# Shaping a minibinder against Endonuclease V

The target is bacterial Endonuclease V, a repair enzyme that cuts DNA near deaminated bases.

Target sequence, possibly a single domain: MVQERMRGQVVPHDDFGPVRRIAAVDAHFSESDNKTWAAVAEIDPVTLELTRSVLLWRPTVFPYVPGFLSFREVPAMVAALSLLPEPPDLLVVDGQGLAHPRRFGLACHLGVVTGLPAIGVAKSRLVGRYDEPGRERGSSSPMFHRRELVGVALRTRDGTNPLFVSVGHRVSLPTAVDLVLRFSPKWRLPEPIRLADAISRMHG

Starting minibinder, 73 residues: MPISREELRELARRLARNVKRIAEKLGPDVARYYLEASISEFKEGIAPVAARDPELYRRMVREFLEIVERELR

Predicted complex (target, then binder):
Amino acid sequence: MVQERMRGQVVPHDDFGPVRRIAAVDAHFSESDNKTWAAVAEIDPVTLELTRSVLLWRPTVFPYVPGFLSFREVPAMVAALSLLPEPPDLLVVDGQGLAHPRRFGLACHLGVVTGLPAIGVAKSRLVGRYDEPGRERGSSSPMFHRRELVGVALRTRDGTNPLFVSVGHRVSLPTAVDLVLRFSPKWRLPEPIRLADAISRMHG
Amino acid sequence: MPISREELRELARRLARNVKRIAEKLGPDVARYYLEASISEFKEGIAPVAARDPELYRRMVREFLEIVERELR
Repeated sequence: MVQERMRGQVVPHDDFGPVRRIAAVDAHFSESDNKTWAAVAEIDPVTLELTRSVLLWRPTVFPYVPGFLSFREVPAMVAALSLLPEPPDLLVVDGQGLAHPRRFGLACHLGVVTGLPAIGVAKSRLVGRYDEPGRERGSSSPMFHRRELVGVALRTRDGTNPLFVSVGHRVSLPTAVDLVLRFSPKWRLPEPIRLADAISRMHG
Repeated sequence: MPISREELRELARRLARNVKRIAEKLGPDVARYYLEASISEFKEGIAPVAARDPELYRRMVREFLEIVERELR
């Protein structure tokens, strides 16, 4: 029900201003201390240097239930984002956007809830067929699910597995692909995602 | 009980503090989303109480919401 209403709010075309603050957000459950951790890595889009980091935890009063991923992680991510001095201009989310069975992955959910432009960058494919992109950085292939273009399989680094880029909110697919390449100058994963993952593995 | 009364009160106060900060930084609509999602999470977490002791369940929900409302004023 809630996801169905929010799904209609996804804006799959460019609708954002200058990008001066990029943020990646990651969350995970820590069994050892029964907490949900959320991390934000804010970076400068030109230098790709970390400008701010946030690590926030919420007690998990009750066991985590698979299948309610967005209901538990998105509130933690929202709380972590609220600790930045100003909202970021663009979210780079480790997860799917439109490349999802219901066309509403984590990047769509976070983007719609916050109203912020968002791109989904996933390490593995969830849905969609694609031809293997070329081996060189910058090679890409469209991904189709049920005859609908849902994303792009993108080679960000020579000889590594491709990443799966999809629209989250207010960023078109071609623009999302270009931005992901720009944010991934050296490693397979975009710098903001690498930094958010590293921060989320730190415990308080 | 699945949580102590002190734990319940701390969850409610933390929720209210986060709602205020989210409203300031991300706007009232985002804060409303956060509030509703967090209340739903609390109710789901104590749902087993409702089958065994429905009066206790109602009191827990009431106390939680009263604290949240008071802190949001």

The target's site centers on a helix carrying Val74, Pro75, Val78, Ala79 and Ser82. On one side lie a strand (Trp57, Arg58, Pro59) and a loop (Val61, Phe62), and on the other a helix bearing His109, Val113 and Thr114. The binder meets this surface with two helices.

All structures and outcomes here are computed, and none has been measured. Each round makes one or more replacements in the baseline, the best design so far. Below, residues belong to the binder unless identified as the target's.

## The central helix and the Phe62 loop of the target

Round 1. When Arg21→Leu in helix 1 and Val30→Met in helix 2 are introduced, the predicted complex is far weaker. Arg21 hydrogen-bonds to target Ser82 and lies against target Leu83, while Val30 rests on target Thr114. Leucine cannot supply that bond, and methionine may need too much room, but the variant cannot be placed reliably and neither replacement can be singled out. The starting design remains the baseline.

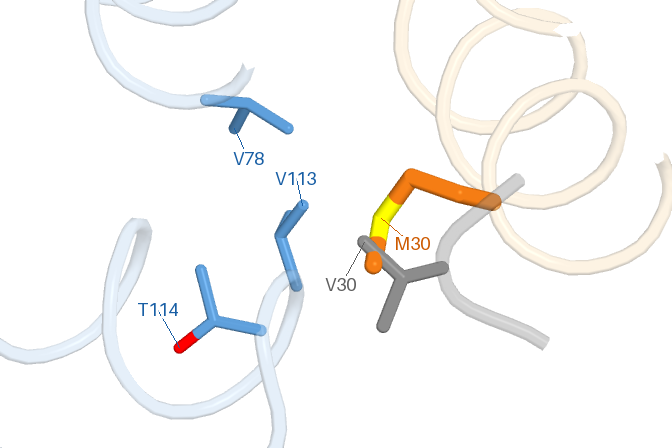
Val30→Met near target Val78, Val113 and Thr114, with the old side chain gray, the new one orange and target residues blue. The close-ups each come from a single predicted structure, whose polar contacts are dashed; a bond that most other predictions lack is treated as absent in the text.

Round 2. With Gly45→Ala in helix 2, predicted binding weakens. Gly45 only grazes target Phe62. Alanine usually suits a helix better than glycine, yet this variant has no dependable binding geometry, so contacts cannot explain the loss. The baseline stands.

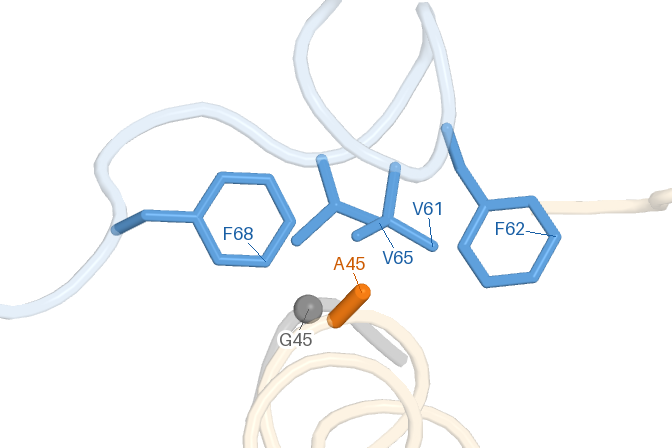
Gly45→Ala beside target Val61, Phe62, Val65 and Phe68.

Round 3. The replacement Glu44→Met, in helix 2, is computed to stabilize binding. Glu44 merely brushes target Phe68 and Arg72, whereas Met44 settles against target Phe62. A flexible, nonpolar side chain plausibly suits this aromatic ring. The gain comes even though Leu11 leaves target Val61, Ile46 leaves target Phe62, and Glu41 loses its salt bridge to target Arg72. Met44 enters the baseline.

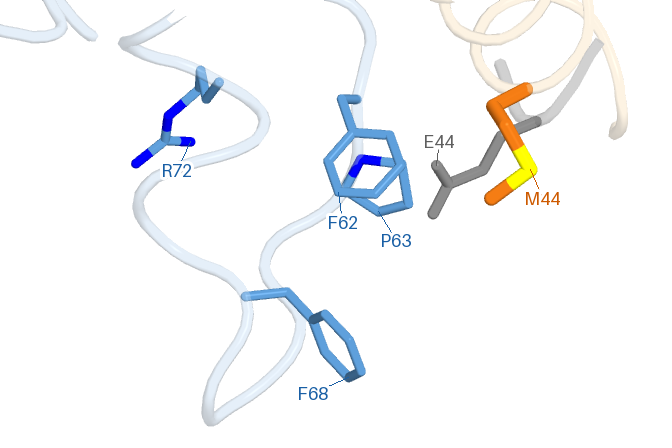
Glu44→Met with target Phe62, Pro63, Phe68 and Arg72.

Round 4. When Leu26→Pro is introduced in helix 1, the modelled complex is weaker. Leu26 leans on target Ser82, and the proline variant finds no convincing position. Proline lacks a backbone amide hydrogen and may distort the helix as well as removing leucine's packing. Leu26 stays.

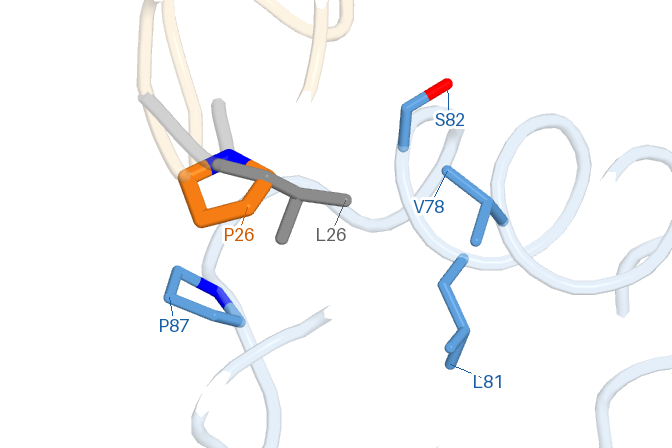
Leu26→Pro, overlaid on the earlier pose, near target Val78, Leu81, Ser82 and Pro87.

Round 5. With Ile22→Ser in helix 1 and Val30→Trp and Ser38→Asp in helix 2, predicted binding weakens sharply. Ile22 covers target Val78, Ala79 and Ser82, Val30 meets target Thr114, and Ser38 hydrogen-bonds to target Arg58. The variant's placement is uncertain. Lost nonpolar surface at position 22 and crowding at 30 are reasonable suspects, though the effects cannot be separated. None is kept.

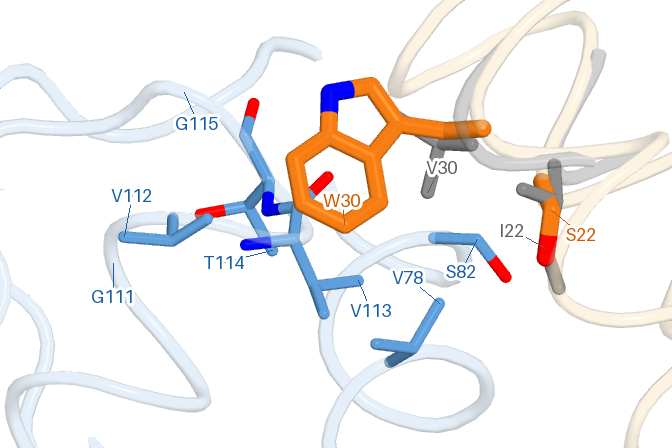
Val30→Trp and Ile22→Ser, overlaid on the earlier pose, near target Val78, Ser82, Val113 and Thr114.

## The flanks: target Trp57 and the His109 helix

Round 6. The replacement Arg14→Lys, in helix 1, is predicted to stabilize binding. Arg14 lies against target Trp57, while Lys14 only skims target Trp57 and Pro59. The positive charge is preserved and contact diminishes, so the interface offers no clear reason for the gain. Lys14 is carried forward.

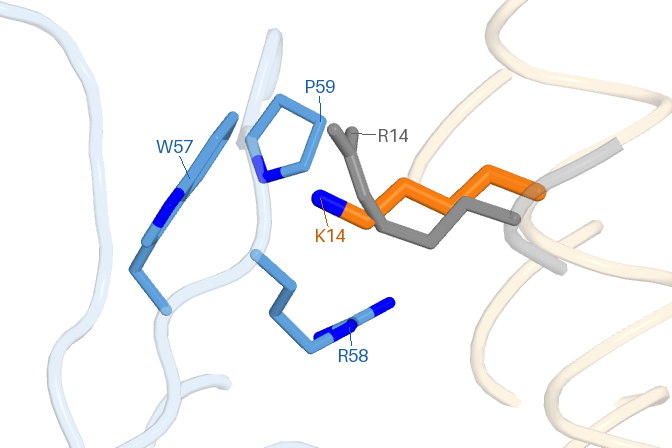
Arg14→Lys beside target Trp57, Arg58 and Pro59.

Round 7. When Val30→Ala and Gly45→Ala are introduced in helix 2, the predicted complex is tighter. Val30 rests on target Thr114, but Ala30 scarcely reaches target Val113 and Thr114. Gly45 brushes target Val61 and Phe62, and Ala45 now presses on that ring. Elsewhere, Leu11 loses contact with target Pro59.

Both alanines join the baseline. Gly45→Ala alone is unfavorable in round 2, so either Ala30 outweighs its cost or its effect depends on the surroundings, which now include Met44.

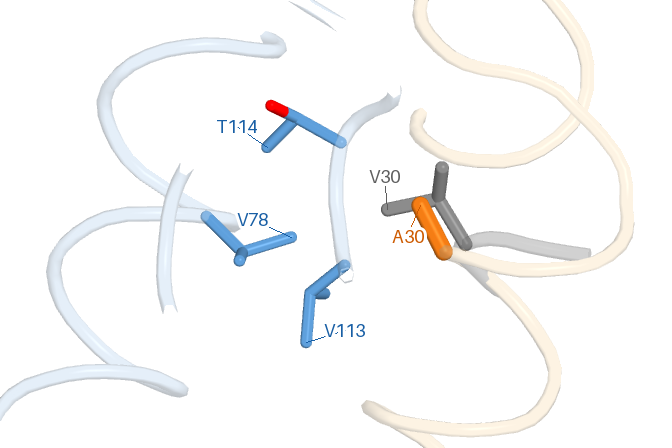
Val30→Ala near target Val78, Val113 and Thr114.

Round 8. With Tyr33→Gln and Met44→Trp in helix 2, modelled binding weakens greatly. Tyr33 nestles among target Met6, Val74, Pro75 and Val113 and hydrogen-bonds to target His109. Met44, in this baseline, contacts target Phe71. No trustworthy arrangement emerges for the variant. Glutamine probably cannot replace the ring's broad packing, and tryptophan may be too bulky at 44. Both are discarded.

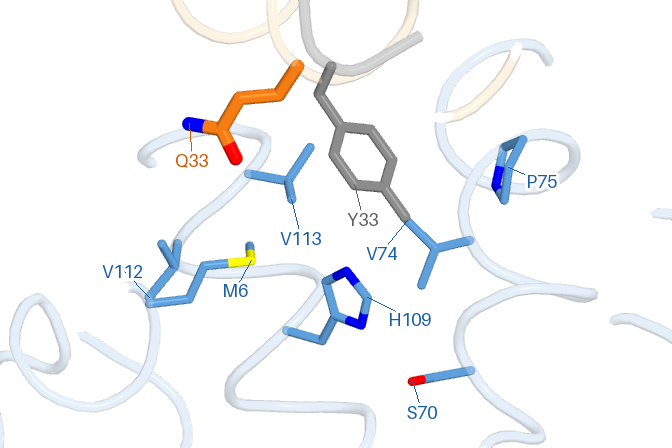
Tyr33→Gln among target Met6, Val74, Pro75, His109 and Val113.

## Target Arg58 and the edge of the interface

Round 9. Together, Ile22→Ala and Lys25→Asp in helix 1 and Glu41→Pro in helix 2 are computed to destabilize binding. In the baseline, Ile22 covers the target's central helix, Lys25 touches target Ser82 and hydrogen-bonds to the backbone of target Pro85, and Glu41 forms a salt bridge with target Arg58 while resting on target Val61.

The variant binds in a different modelled orientation. Asp25 now pairs with target Arg58, which Ala22 just reaches, and Pro41 sits against target Phe62, Phe71 and Pro75. These new contacts apparently do not repay those given up, and the baseline is retained.

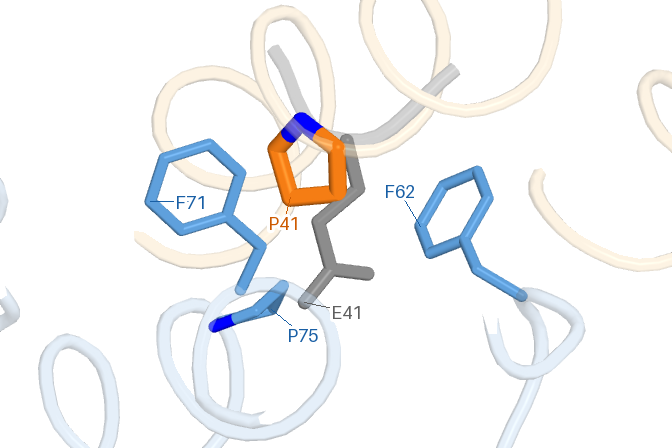
Glu41→Pro, with the old binder overlaid on the new pose, near target Phe62, Phe71 and Pro75.

Round 10. When Lys14→Arg is introduced, the predicted complex is weaker. Lys14 makes glancing contact with target Trp57, whereas Arg14 lies against target Pro59. The result agrees with round 6, and again the contacts do not account for it. Lys14 stays in the baseline.

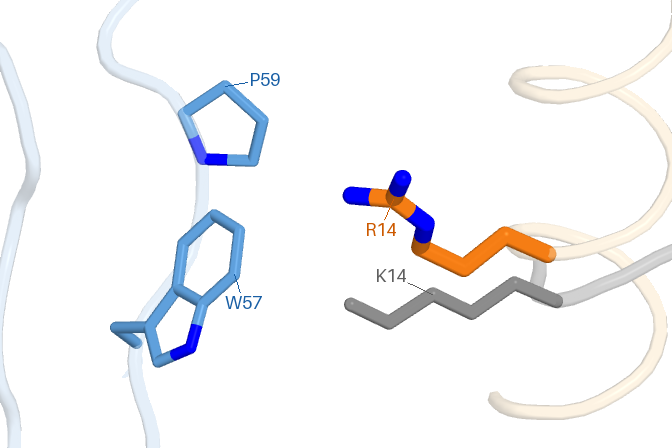
Lys14→Arg beside target Trp57 and Pro59.

Round 11. With Ala47→Ile in helix 2, binding is expected to weaken. Neither side chain contacts the target consistently, so the cause may lie within the binder: β-branched isoleucine generally fits a helix less well than alanine. Ala47 is retained.

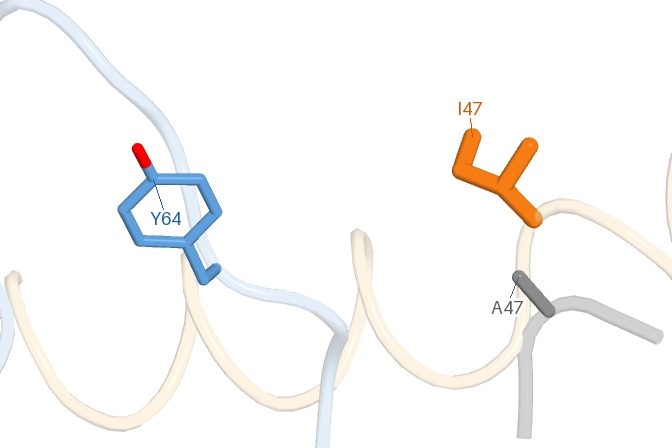
Ala47→Ile shown with target Tyr64.

Round 12. The combination of Tyr34→Phe, Glu41→Trp and Pro48→Tyr, all in helix 2, is predicted to be strongly destabilizing for binding. Phe34 preserves tyrosine's packing on target Pro75 and Ala79 but loses both the hydrogen bond and the packing with target Arg58. Trp41 spreads over target Arg58, Pro59 and Val61, yet cannot form glutamate's salt bridge. Position 48 makes no lasting contact either way, and Tyr33 gains packing against target His109.

The likely lesson is that nonpolar contact substitutes poorly for the polar partners of target Arg58, although no single replacement is isolated. The baseline is unchanged.

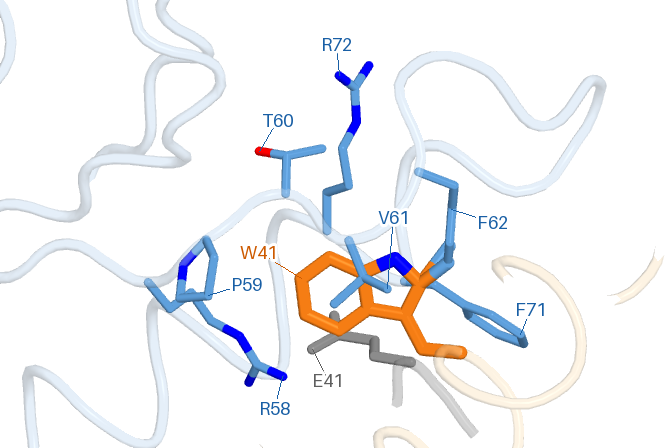
Glu41→Trp with target Arg58, Pro59, Val61 and Phe62.

Round 13. When Lys14→Arg and Asn18→Asp in helix 1 and Ser40→Ala in helix 2 are introduced, the modelled complex is tighter. Where Lys14 only grazes target Trp57, Arg14 now hydrogen-bonds to that residue's backbone. Positions 18 and 40 have no persistent target contact before or after.

Arginine alone is unfavorable in round 10, so its companions appear to matter. Asp18, about one helical turn away, might orient it, and Ala40 might steady helix 2, but neither idea is tested separately. All three enter the baseline.

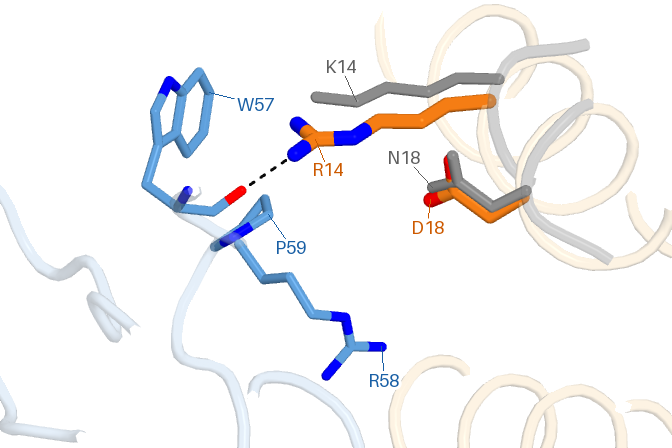
Lys14→Arg and Asn18→Asp near target Trp57, Arg58 and Pro59.

Round 14. With Glu41→Pro alone, predicted binding weakens. The salt bridge to target Arg58 and the packing on target Val61 give way to a faint touch on target Phe62. This supports a role for the charge pair, although proline may also bend helix 2. Glu41 stays.

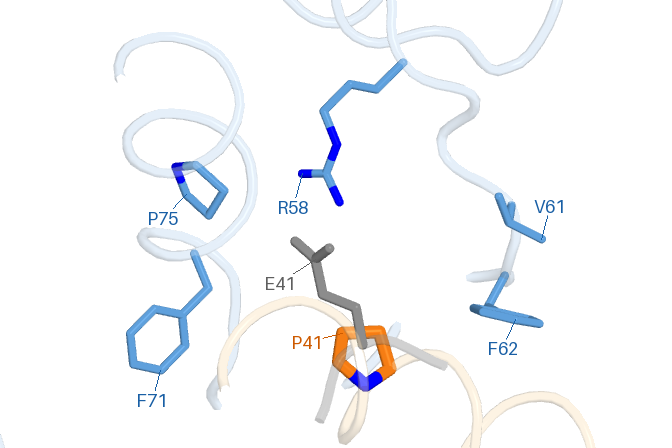
Glu41→Pro with target Arg58, Val61, Phe62, Phe71 and Pro75.

## Across the face of both binder helices

Round 15. Together, Arg14→Glu in helix 1 and Ala30→Glu and Tyr33→Asp in helix 2 are computed to destabilize binding severely. Arg14 bonds to the backbone of target Trp57, Ala30 lightly meets target Val113 and Thr114, and Tyr33 combines nonpolar packing with its bond to target His109. The variant cannot be positioned with confidence. Glutamate cannot donate arginine's hydrogen bond, and carboxylates at 30 and 33 would probably be costly to bury against largely nonpolar surface. None is adopted.

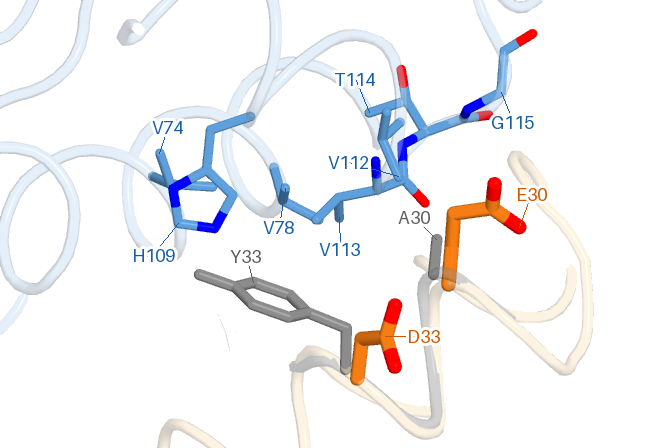
Tyr33→Asp and Ala30→Glu, overlaid on the earlier pose, near target Val74, His109, Val113 and Thr114.

Round 16. When Leu26→Lys in helix 1 and Ser38→Gly and Met44→His in helix 2 are introduced, the predicted complex is far weaker. Leu26 rests on target Ser82, Ser38 hydrogen-bonds to target Arg58, and Met44 lies against target Phe62. Without a reliable model of the variant, the causes are inferred: lysine and histidine make nonpolar contacts more polar, while glycine removes a hydroxyl and may loosen the helix. The baseline holds.

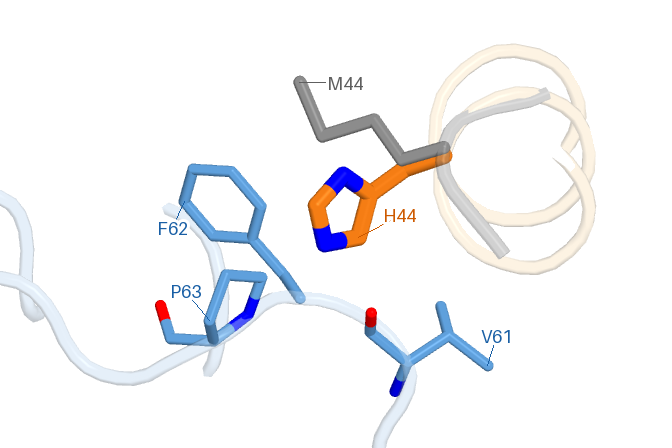
Met44→His, overlaid on the earlier pose, beside target Val61, Phe62 and Pro63.

## The interface as a whole

The best design is that of round 13. It differs from the start by Asn18→Asp, Val30→Ala, Ser40→Ala, Glu44→Met and Gly45→Ala, with position 14 restored to arginine. Its interface is modelled with confidence, and its predicted binding is far better than the starting design's.

Final sequence: MPISREELRELARRLARDVKRIAEKLGPDAARYYLEASIAEFKMAIAPVAARDPELYRRMVREFLEIVERELR

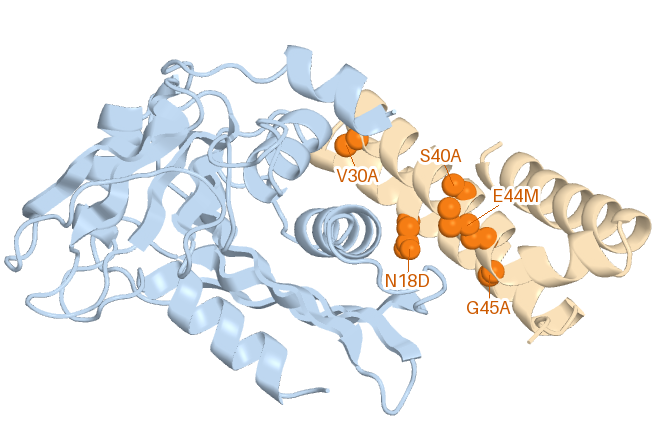
The final complex, with the target pale blue, the binder pale orange and side chains that differ from the start as orange spheres.

The predictions favor a binder that surrounds target Arg58 with polar partners: a carboxylate at Glu41 and hydroxyls at Tyr34 and Ser38. At the target's Val61 and Phe62 loop they favor flexible, nonpolar Met44, accompanied by Ala45. Against the target's His109 helix they favor Tyr33, which both packs and hydrogen-bonds, and a small residue at 30.

On helix 1, the favored design keeps nonpolar Ile22 and Leu26 against the target's central helix, with Arg21 and Lys25 donating hydrogen bonds. Position 14 depends on context: lysine is preferred as a lone replacement, while arginine appears in the best design alongside Asp18 and Ala40.

The predictions disfavor proline at 26 or 41 and isoleucine at 47. Less certainly, because the evidence comes from combined replacements, they also disfavor large or charged residues at 30, loss of the ring at 33, small residues at 22, tryptophan or histidine at 44, and trading the polar partners of target Arg58 for nonpolar bulk.